Shaping an antibody Fv against a Nocardia death-on-curing protein

The starting design is an antibody Fv that sits across helices and neighbouring loops of the death-on-curing protein from Nocardia. All structures here, and all judgements of whether a mutation helps or harms binding, are computed rather than measured.

Target: MRPEALIKCNQRVTEGKGAIRDLGLAAAAATRPDQIALGREAYPTPELKAAAVFQSVIRDQPFTEGNKMTAWVAVRLLLNCYGLVPTIEPAAVVTLIDTIATERTEVAWIADQLLVRPR

Starting design: VH: EVTLKESGPALVKPTQTLTLTCTFSGFSLTNSYIFVGWIRQPPGKALEWLANINGNDKKYYNPSLKNRLTISKDTSKNQVVLTMTNMDPVDTATYYCARLVLNLFDVWGQGTMVTVSS VL: DIQMTQSPSSLSASVGDRVTITCLASEDIEKRLAWYQQKPGKAPKLLIYAAKYLYSGVPSRFSGSGSGTDYTLTISSLQPEDFATYYCQQTLSSLLTFGGGTKVEIK

Structure prediction before any mutation:
């Protein structure tokens, strides 16, 4: 996704009170879904793309506040562009965010937890 | 921690070519949205942008100076190099390198003073 | 090229004063404007992006406003550490341009 879109997500979820802590980390997180490795997309499915940006925002914390909510809104925004929604239960989202923040997690495992479905 | 540091000669004679190196750490120049750029400031005067380069080798030059400027990078060494030809005493300035994201200079080096005189 | 005209070029003020600095763009820059602070002998620091949003660590006495071609930086109550030179920069064009700077001096 574009870095500007991620920044707008943070402005929306913090009602303008959030600020950018590190522009480089914000740009890296937003563009991670589009990374190319060995001549191929590193994240070829929408689920993997969403999981990649989710992990990066939670772990790297590019904003002064609202990183967890920004990460979740970014997942929903990205998947919606593909006609997809996460169906993971709200309580499980909280647990997933905490797990990503505190433990080593693989992007593929995160993508599976989102339970992505057509809208 | 993100840092940048300028290195190069403190004195250059008129007509010579200036070569400046920016060595940075705390980020990689691999994202198409992240640039490293050069800005100069003559003593007591305003900031003037010179050039920038991203990880995909996209380059932008100040149009008034583009005939004199070349920017390049060595991604493996975390370095960006600026060359400026045909130096003149009016080019005496502090030269900064800085990280550029979304056309914003968010982290700056300390600057290096370059004096151009006989 | 987008030219940035900054005014005044210098001003004198006392601690506690409200200070306003103006930046005029040669064309509509769509609120794509940054403000920087530079203290003598130091590199500039980013204060404000997108005309009005404070960068991390910037005191709330700083504010930015404007649209189209006309932009302002305001310091609501000037502090001793705010005596510096301030630069605007348009962020719309990849051919980057700065204003001429405004030096804020103690009266």
């Amino acid at each position: 996704m574009r870095p500007e879109a991620l920044i707008k997500c943070n402005q929306r979820v913090t009602e303008g009170k959030g600020a950018i802590r590190d522009l480089g980390l914000a740009a890296a997180a937003a563009t991670r879904p589009d990374q190319i490795a060995l001549g191929r997309e590193a994240y070829p499915t929408p689920e993997l793309k969403a999981a990649a940006v989710f992990q990066s925002v939670i772990r790297d914390q590019p904003f002064t506040e609202g990183n967890k909510m920004t990460a979740w809104v970014a997942v929903r925004l990205l998947l919606n562009c593909y006609g997809l929604v996460p169906t993971i239960e709200p309580a499980a989202v909280v647990t997933l965010i905490d797990t990503i923040a505190t433990e080593r997690t693989e992007v593929a495992w995160i993508a599976d937890q989102l339970l992505v479905r057509p809208r | 921690e993100v840092t940048l540091k300028e290195s190069g000669p403190a004195l250059v004679k008129p007509t010579q070519t200036l070569t400046l190196t920016c060595t940075f750490s705390g980020f990689s120049l691999t994202n198409s949205y992240i640039f490293v750029g050069w800005i100069r400031q003559p003593p007591g005067k305003a900031l003037e942008w010179l050039a920038n380069i991203n990880g995909n080798d996209k380059k932008y030059y100040n149009p008034s100076l583009k005939n004199r400027l070349t920017i390049s990078k060595d991604t493996s060494k975390n370095q960006v190099v600026l060359t400026m030809t045909n130096m003149d005493p009016v080019d005496t300035a502090t030269y900064y390198c800085a990280r550029l994201v979304l056309n914003l200079f968010d982290v700056w080096g300390q600057g290096t003073m370059v004096t151009v005189s006989s | 090229d987008i030219q940035m005209t900054q005014s005044p070029s210098s001003l004198s003020a006392s601690v506690g004063d409200r200070v306003t600095i103006t930046c005029l763009a040669s064309e509509d820059i769509e609120k794509r404007l940054a403000w920087y602070q530079q203290k003598p002998g130091k590199a500039p620091k980013l204060l404000i992006y997108a005309a009005k949003y404070l960068y991390s660590g910037v005191p709330s006495r700083f504010s930015g406003s404007g649209s189209g071609t006309d932009y302002t930086l305001t310091i609501s109550s000037l502090q001793p550490e705010d005596f510096a030179t301030y630069y605007c920069q348009q962020t719309l064009s990849s051919l980057l341009t700065f204003g001429g700077g405004t030096k804020v001096e103690i009266k």

Binder residues carry HC for heavy chain or LC for light chain, and residues without a prefix belong to the target. Numbering runs sequentially along each chain.

CDR-H3 gathers around target L23, which touches HC V101, HC L104 and HC D106. Next door, target D22 forms a salt bridge with HC R99 but also lies near the negative HC D106. HC L102 rests on P3. In CDR-H1, HC Y33 lies against P3 and T31, HC I34 covers G24, and HC N31 hydrogen bonds to T31 and the A27 backbone. The light chain places framework residue LC Y49 on I20, while CDR-L2 sets LC Y53 on Q11 and LC Y55 on I20 and L23.

Step 1 is LC K31R, in CDR-L1. The variant is predicted to associate with the target less readily than the starting design, which stays. The lysine has no lasting target contact, and the variant cannot be placed reliably. Both side chains are positive, and the contacts do not explain the loss.

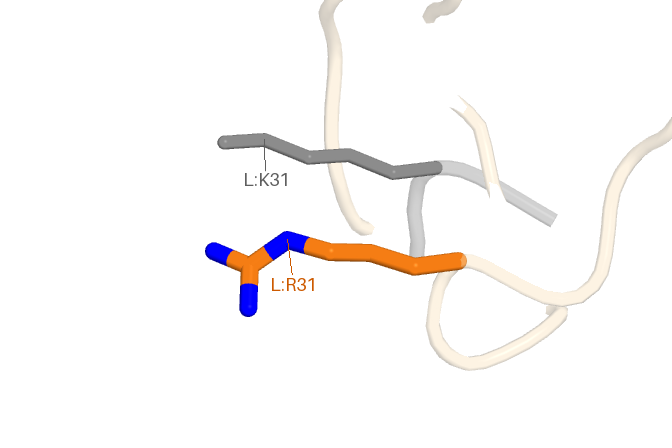
LC K31R, with no target residue near enough to draw; close-ups show the old side chain in gray, the new one in orange and target residues in blue. Throughout, dashed lines are the polar contacts of just the one model drawn; the text follows the consensus of the predictions, so the two can differ.

Step 2 is HC G55A, in CDR-H2. The computed bond with the target is stronger than in the starting design, and the mutation is kept. Neither residue touches the target consistently. Alanine restricts the backbone more than glycine and might steady the loop, but no contact accounts for the gain.

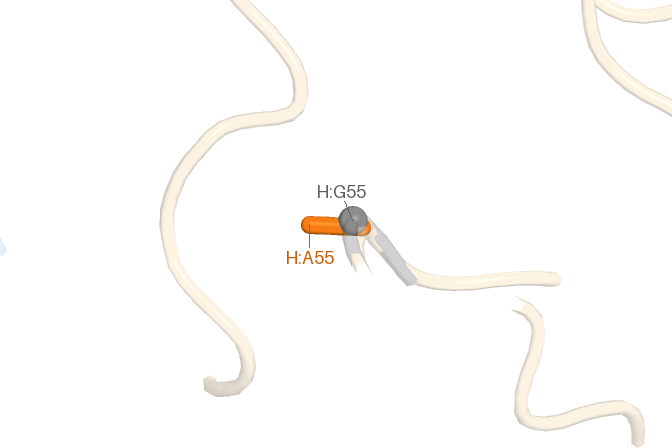
HC G55A, with no target residue close enough to show.

Step 3 is HC R99N. Affinity is estimated to be far lower than that of the best design so far, so arginine stays. Its positive charge pairs with target D22, something the shorter, neutral asparagine cannot do. The variant has no dependable pose, but losing that salt bridge is the likely cause.

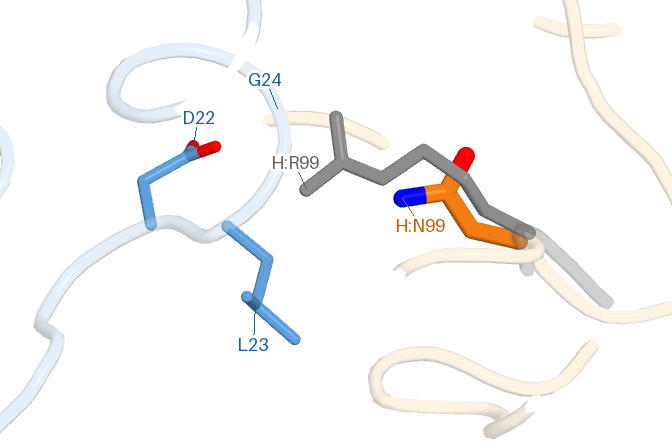
HC R99N, laid onto the earlier design's pose, with target D22, L23 and G24.

Step 4 is HC L102V. Modelled with the target, the variant seems a much weaker binder and is dropped. In the best design so far, the leucine touches both P3 and E4 on a target helix. Valine is also hydrophobic but shorter, and may fail to reach them, though the variant's placement is uncertain.

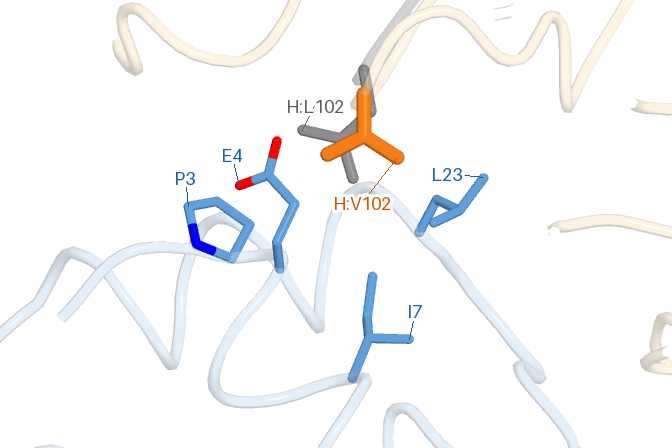
HC L102V with target P3, E4, I7 and L23.

Step 5 is HC V101W. The variant is predicted to associate far less readily than the best design so far and is discarded. Valine fits against target L23, which several other binder residues also surround. No trustworthy pose emerges with tryptophan, whose double ring is plausibly too large for this shared space.

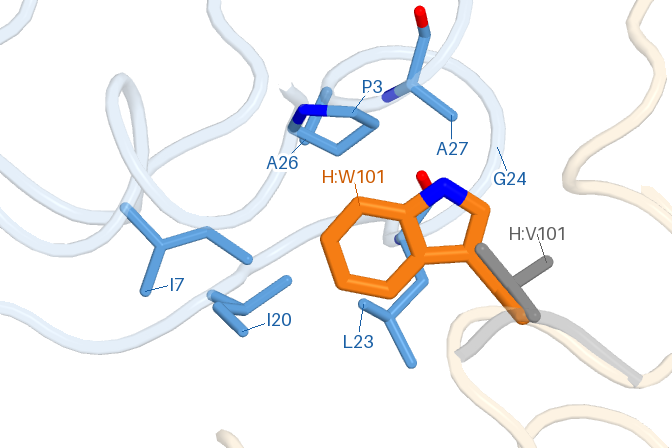
HC V101W, laid onto the earlier design's pose, with target residues including I20, L23 and A27.

Step 6 is LC L54Y, in CDR-L2. The modelled bond is stronger than in the best design so far, and tyrosine is carried forward. Leucine only grazes target A19, whereas the tyrosine's backbone hydrogen bonds to the backbone of I20. LC Y49 also gains contact with I7 and a hydrogen bond to Q11, although HC N31 loses its bond to A27. Any leucine has the same backbone atoms, so the ring probably helps indirectly, by changing how the two loops meet.

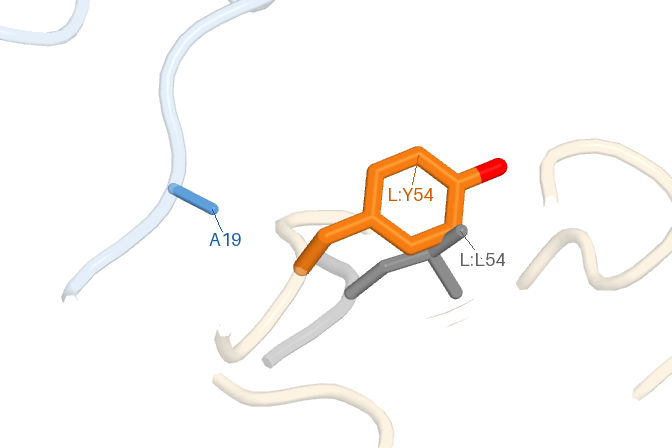
LC L54Y with target A19.

Step 7 combines HC F35E and LC S56N. Estimated affinity is higher than that of the best design so far, and both are kept. HC position 35 makes no persistent target contact before or after. LC N56 retains the serine's backbone bond to I20 and adds contact with R21 and T64, polar loop residues that suit an amide. The bond from HC N31 to A27 also returns. The added contacts are a plausible explanation, but neither mutation is tested alone, so credit cannot be assigned.

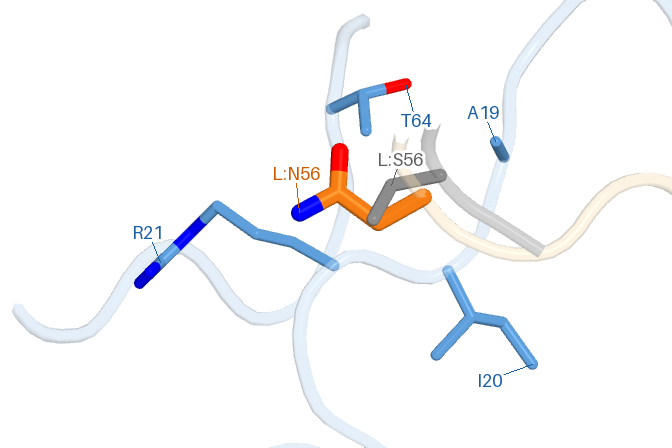
LC S56N with target A19, I20, R21 and T64.

Step 8 is LC Y54T. In the modelled complex, the variant appears a weaker binder, so tyrosine stays. The backbone bond to I20 disappears, and threonine finds no stable contact. LC Y49 loses I7 and Q11, and LC Y53 loses a contact it has acquired with G16. Since both leucine and threonine lack the I20 bond, tyrosine seems to seat this region better.

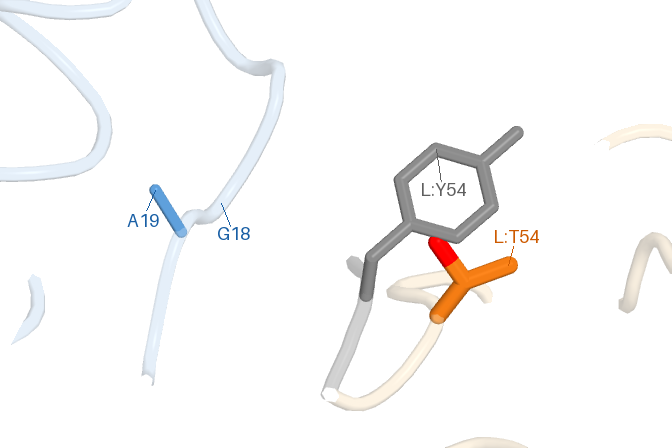
LC Y54T with target G18 and A19.

Step 9 combines HC N31Y and LC Y53F. The variant is expected to associate much less readily than the best design so far, and neither is kept. HC Y31 leans on A28 in place of the asparagine's hydrogen bonds to A27 and T31. LC F53, lacking the hydroxyl, holds Q11 but not G16. The bonds from LC Y49 to Q11 and LC Y54 to I20 also go. Both chains lose polar contacts, so either mutation could be responsible.

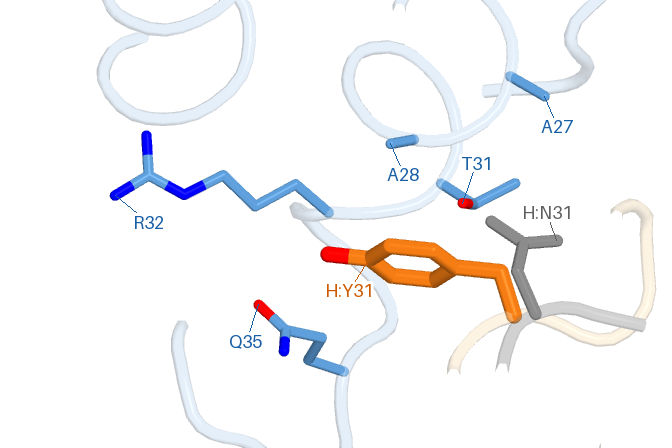
HC N31Y with target residues including A27, A28 and T31.

Step 10 is HC Y33A. The predicted bond is far weaker than in the best design so far, and the mutation is rejected. The tyrosine offers a broad surface to P3 and T31, while alanine merely brushes A27 and T31. Elsewhere, HC N31 loses its bond to A27, HC L102 leaves E4, and LC Y49 loses its bond to Q11. A new salt bridge from LC R32 to E4 evidently does not compensate.

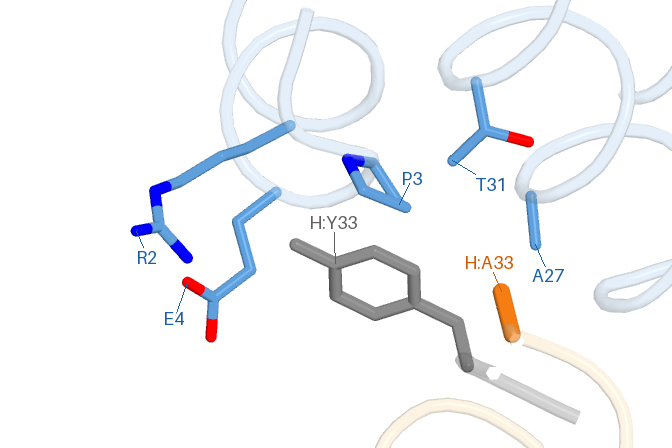
HC Y33A with target residues including P3, A27 and T31.

Step 11 is LC Y53P. Affinity is estimated to fall far below that of the best design so far, which stands. Tyrosine touches Q11 and G16, while proline touches I7, Q11 and I20. However, LC Y49 loses I7 and its bond to Q11, and HC L102 loses E4. Proline constrains the backbone and may distort the loop, making its own contacts at the expense of others.

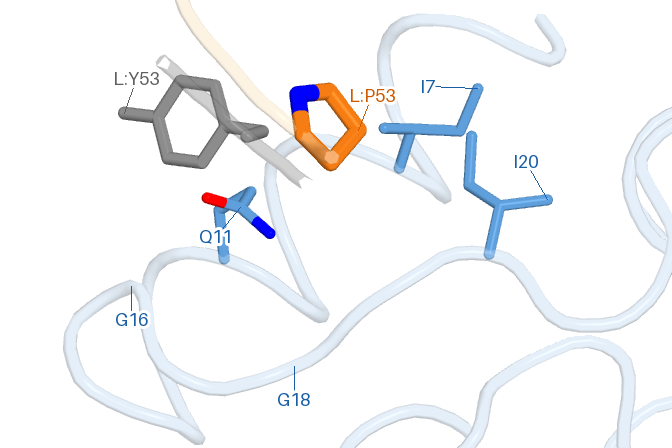
LC Y53P with target residues including I7, Q11, G16 and I20.

Step 12 combines HC Y33W and LC Y53A. Modelled on the target, the variant looks a far weaker binder, and both are dropped. Tryptophan preserves the contacts with P3 and T31, but LC A53 no longer holds Q11 or G16. Hydrogen bonds vanish from HC N31 to A27, LC Y49 to Q11 and LC Y54 to I20. The missing light chain ring is a natural suspect, though this pairing cannot show that tryptophan is harmless.

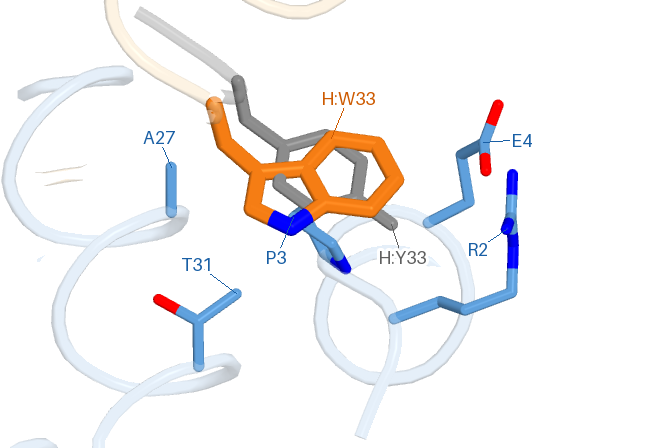
HC Y33W with target residues including P3 and T31.

Step 13 combines HC Y33L and LC Y54I. The variant is predicted to associate far less readily than the best design so far, so both tyrosines remain. One supplies the contacts with P3 and T31, the other a backbone bond to I20. Aliphatic side chains may substitute poorly for these rings, but the variant's pose is unreliable and the two effects cannot be separated.

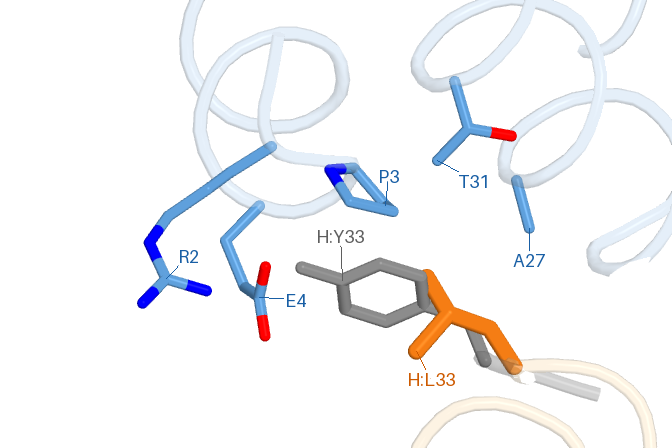
HC Y33L with target R2, P3, E4, A27 and T31.

Step 14 is HC D106K. The computed bond is much weaker than in the best design so far, and aspartate stays. It touches L23 and lies near the like charge of D22, so simple electrostatics would favor lysine. Yet the variant yields no convincing pose. Perhaps the aspartate supports the shape of CDR-H3, or lysine repels HC R99; the target contacts do not settle it.

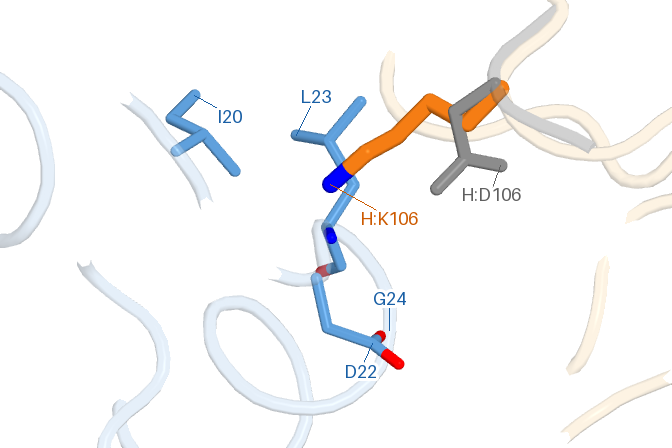
HC D106K, laid onto the earlier design's pose, with target I20, D22, L23 and G24.

Step 15 is LC R32K, in CDR-L1. Affinity is estimated to be higher than that of the best design so far, and lysine is carried forward. Neither residue keeps a contact with the target, but LC Y55 gains a hydrogen bond to the L23 backbone. The benefit is presumably indirect, perhaps through a small shift in how the light chain sits.

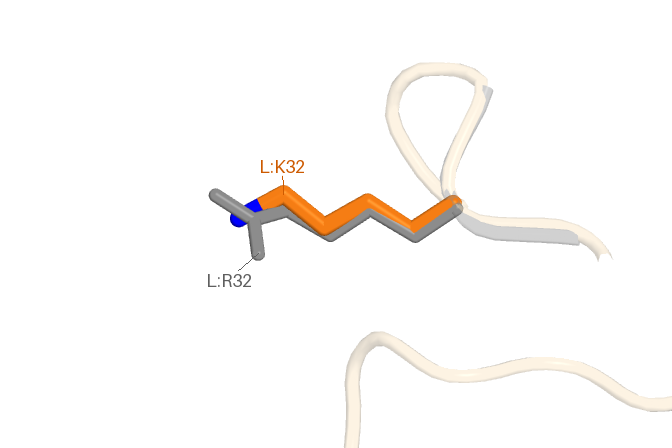
LC R32K, with no target residue within drawing distance.

Step 16 is LC Y53N. The modelled variant seems a weaker binder and is set aside. Asparagine still meets Q11 but misses G16, and the bonds from LC Y49 to Q11 and LC Y55 to L23 are lost. A small polar side chain apparently cannot replace the reach of tyrosine.

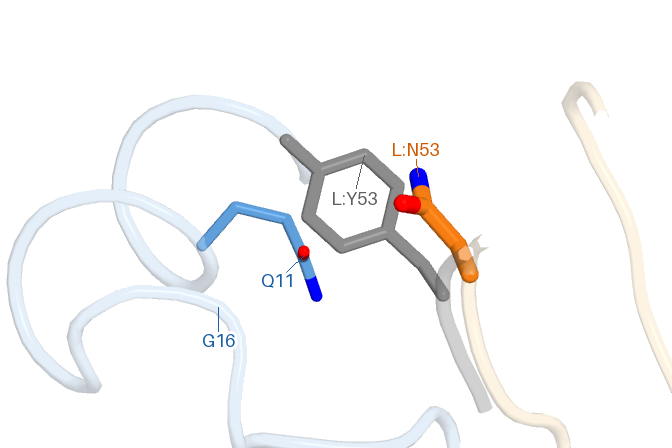
LC Y53N with target Q11 and G16.

Step 17 is HC Y33A, now on the design carrying LC K32. The predicted bond is far weaker than in the best design so far, and tyrosine is retained. Contact with P3 and T31 again shrinks to a glancing touch on A27 and T31. LC Y49 loses its bond to Q11, LC Y53 leaves G16, and LC Y54 loses contact with A19. A large loss in both backgrounds suggests that this ring helps position the whole Fv.

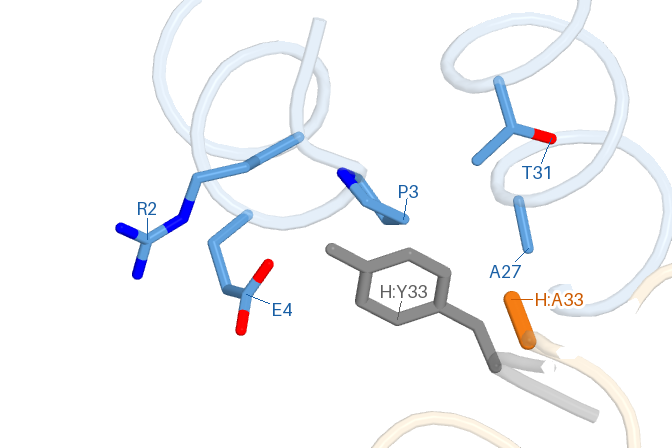
HC Y33A with target R2, P3, E4, A27 and T31.

The best design overall comes from step 15 and carries HC F35E, HC G55A, LC R32K, LC L54Y and LC S56N. It is predicted to bind far better than the start, and its interface is modelled with confidence.

Final design: VH: EVTLKESGPALVKPTQTLTLTCTFSGFSLTNSYIEVGWIRQPPGKALEWLANINANDKKYYNPSLKNRLTISKDTSKNQVVLTMTNMDPVDTATYYCARLVLNLFDVWGQGTMVTVSS VL: DIQMTQSPSSLSASVGDRVTITCLASEDIEKKLAWYQQKPGKAPKLLIYAAKYYYNGVPSRFSGSGSGTDYTLTISSLQPEDFATYYCQQTLSSLLTFGGGTKVEIK

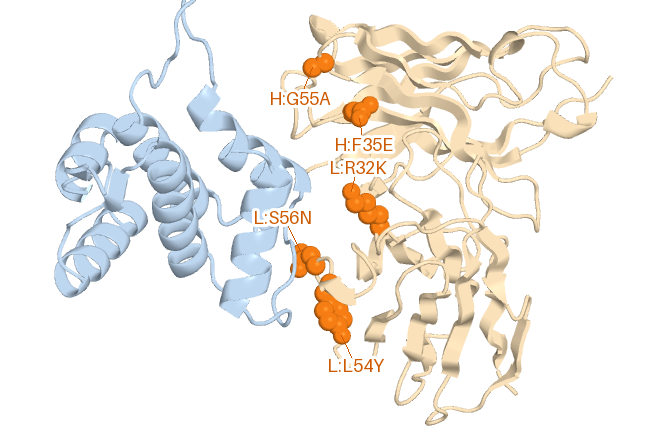
The whole final complex, with the target pale blue, the binder pale orange and the side chains that differ from the start as orange spheres.

The predictions favor a heavy chain that fits the target's helices closely: an aromatic ring at HC Y33 over P3 and T31, the reach of HC L102 toward P3 and E4, and a compact hydrophobic HC V101 joining HC L104 on L23. They also favor positive HC R99 opposite D22, with HC D106 retained despite its charge. HC N31 supplies a hydrogen bond to T31, though its importance is not isolated.

On the light chain, they favor tyrosines at LC positions 49, 53, 54 and 55, spread over I7, Q11, G16, A19, I20 and L23, with LC Y54 and LC N56 pairing with the I20 backbone. Every variant that replaces LC Y53 also loses the bond from LC Y49 to Q11. The predicted gains come from mutations in CDR-L2 and at positions without direct contact. The changes to avoid are shrinking HC Y33 or HC L102, putting great bulk at HC V101, neutralizing HC R99, reversing the charge of HC D106, and giving up LC Y53 or LC Y54.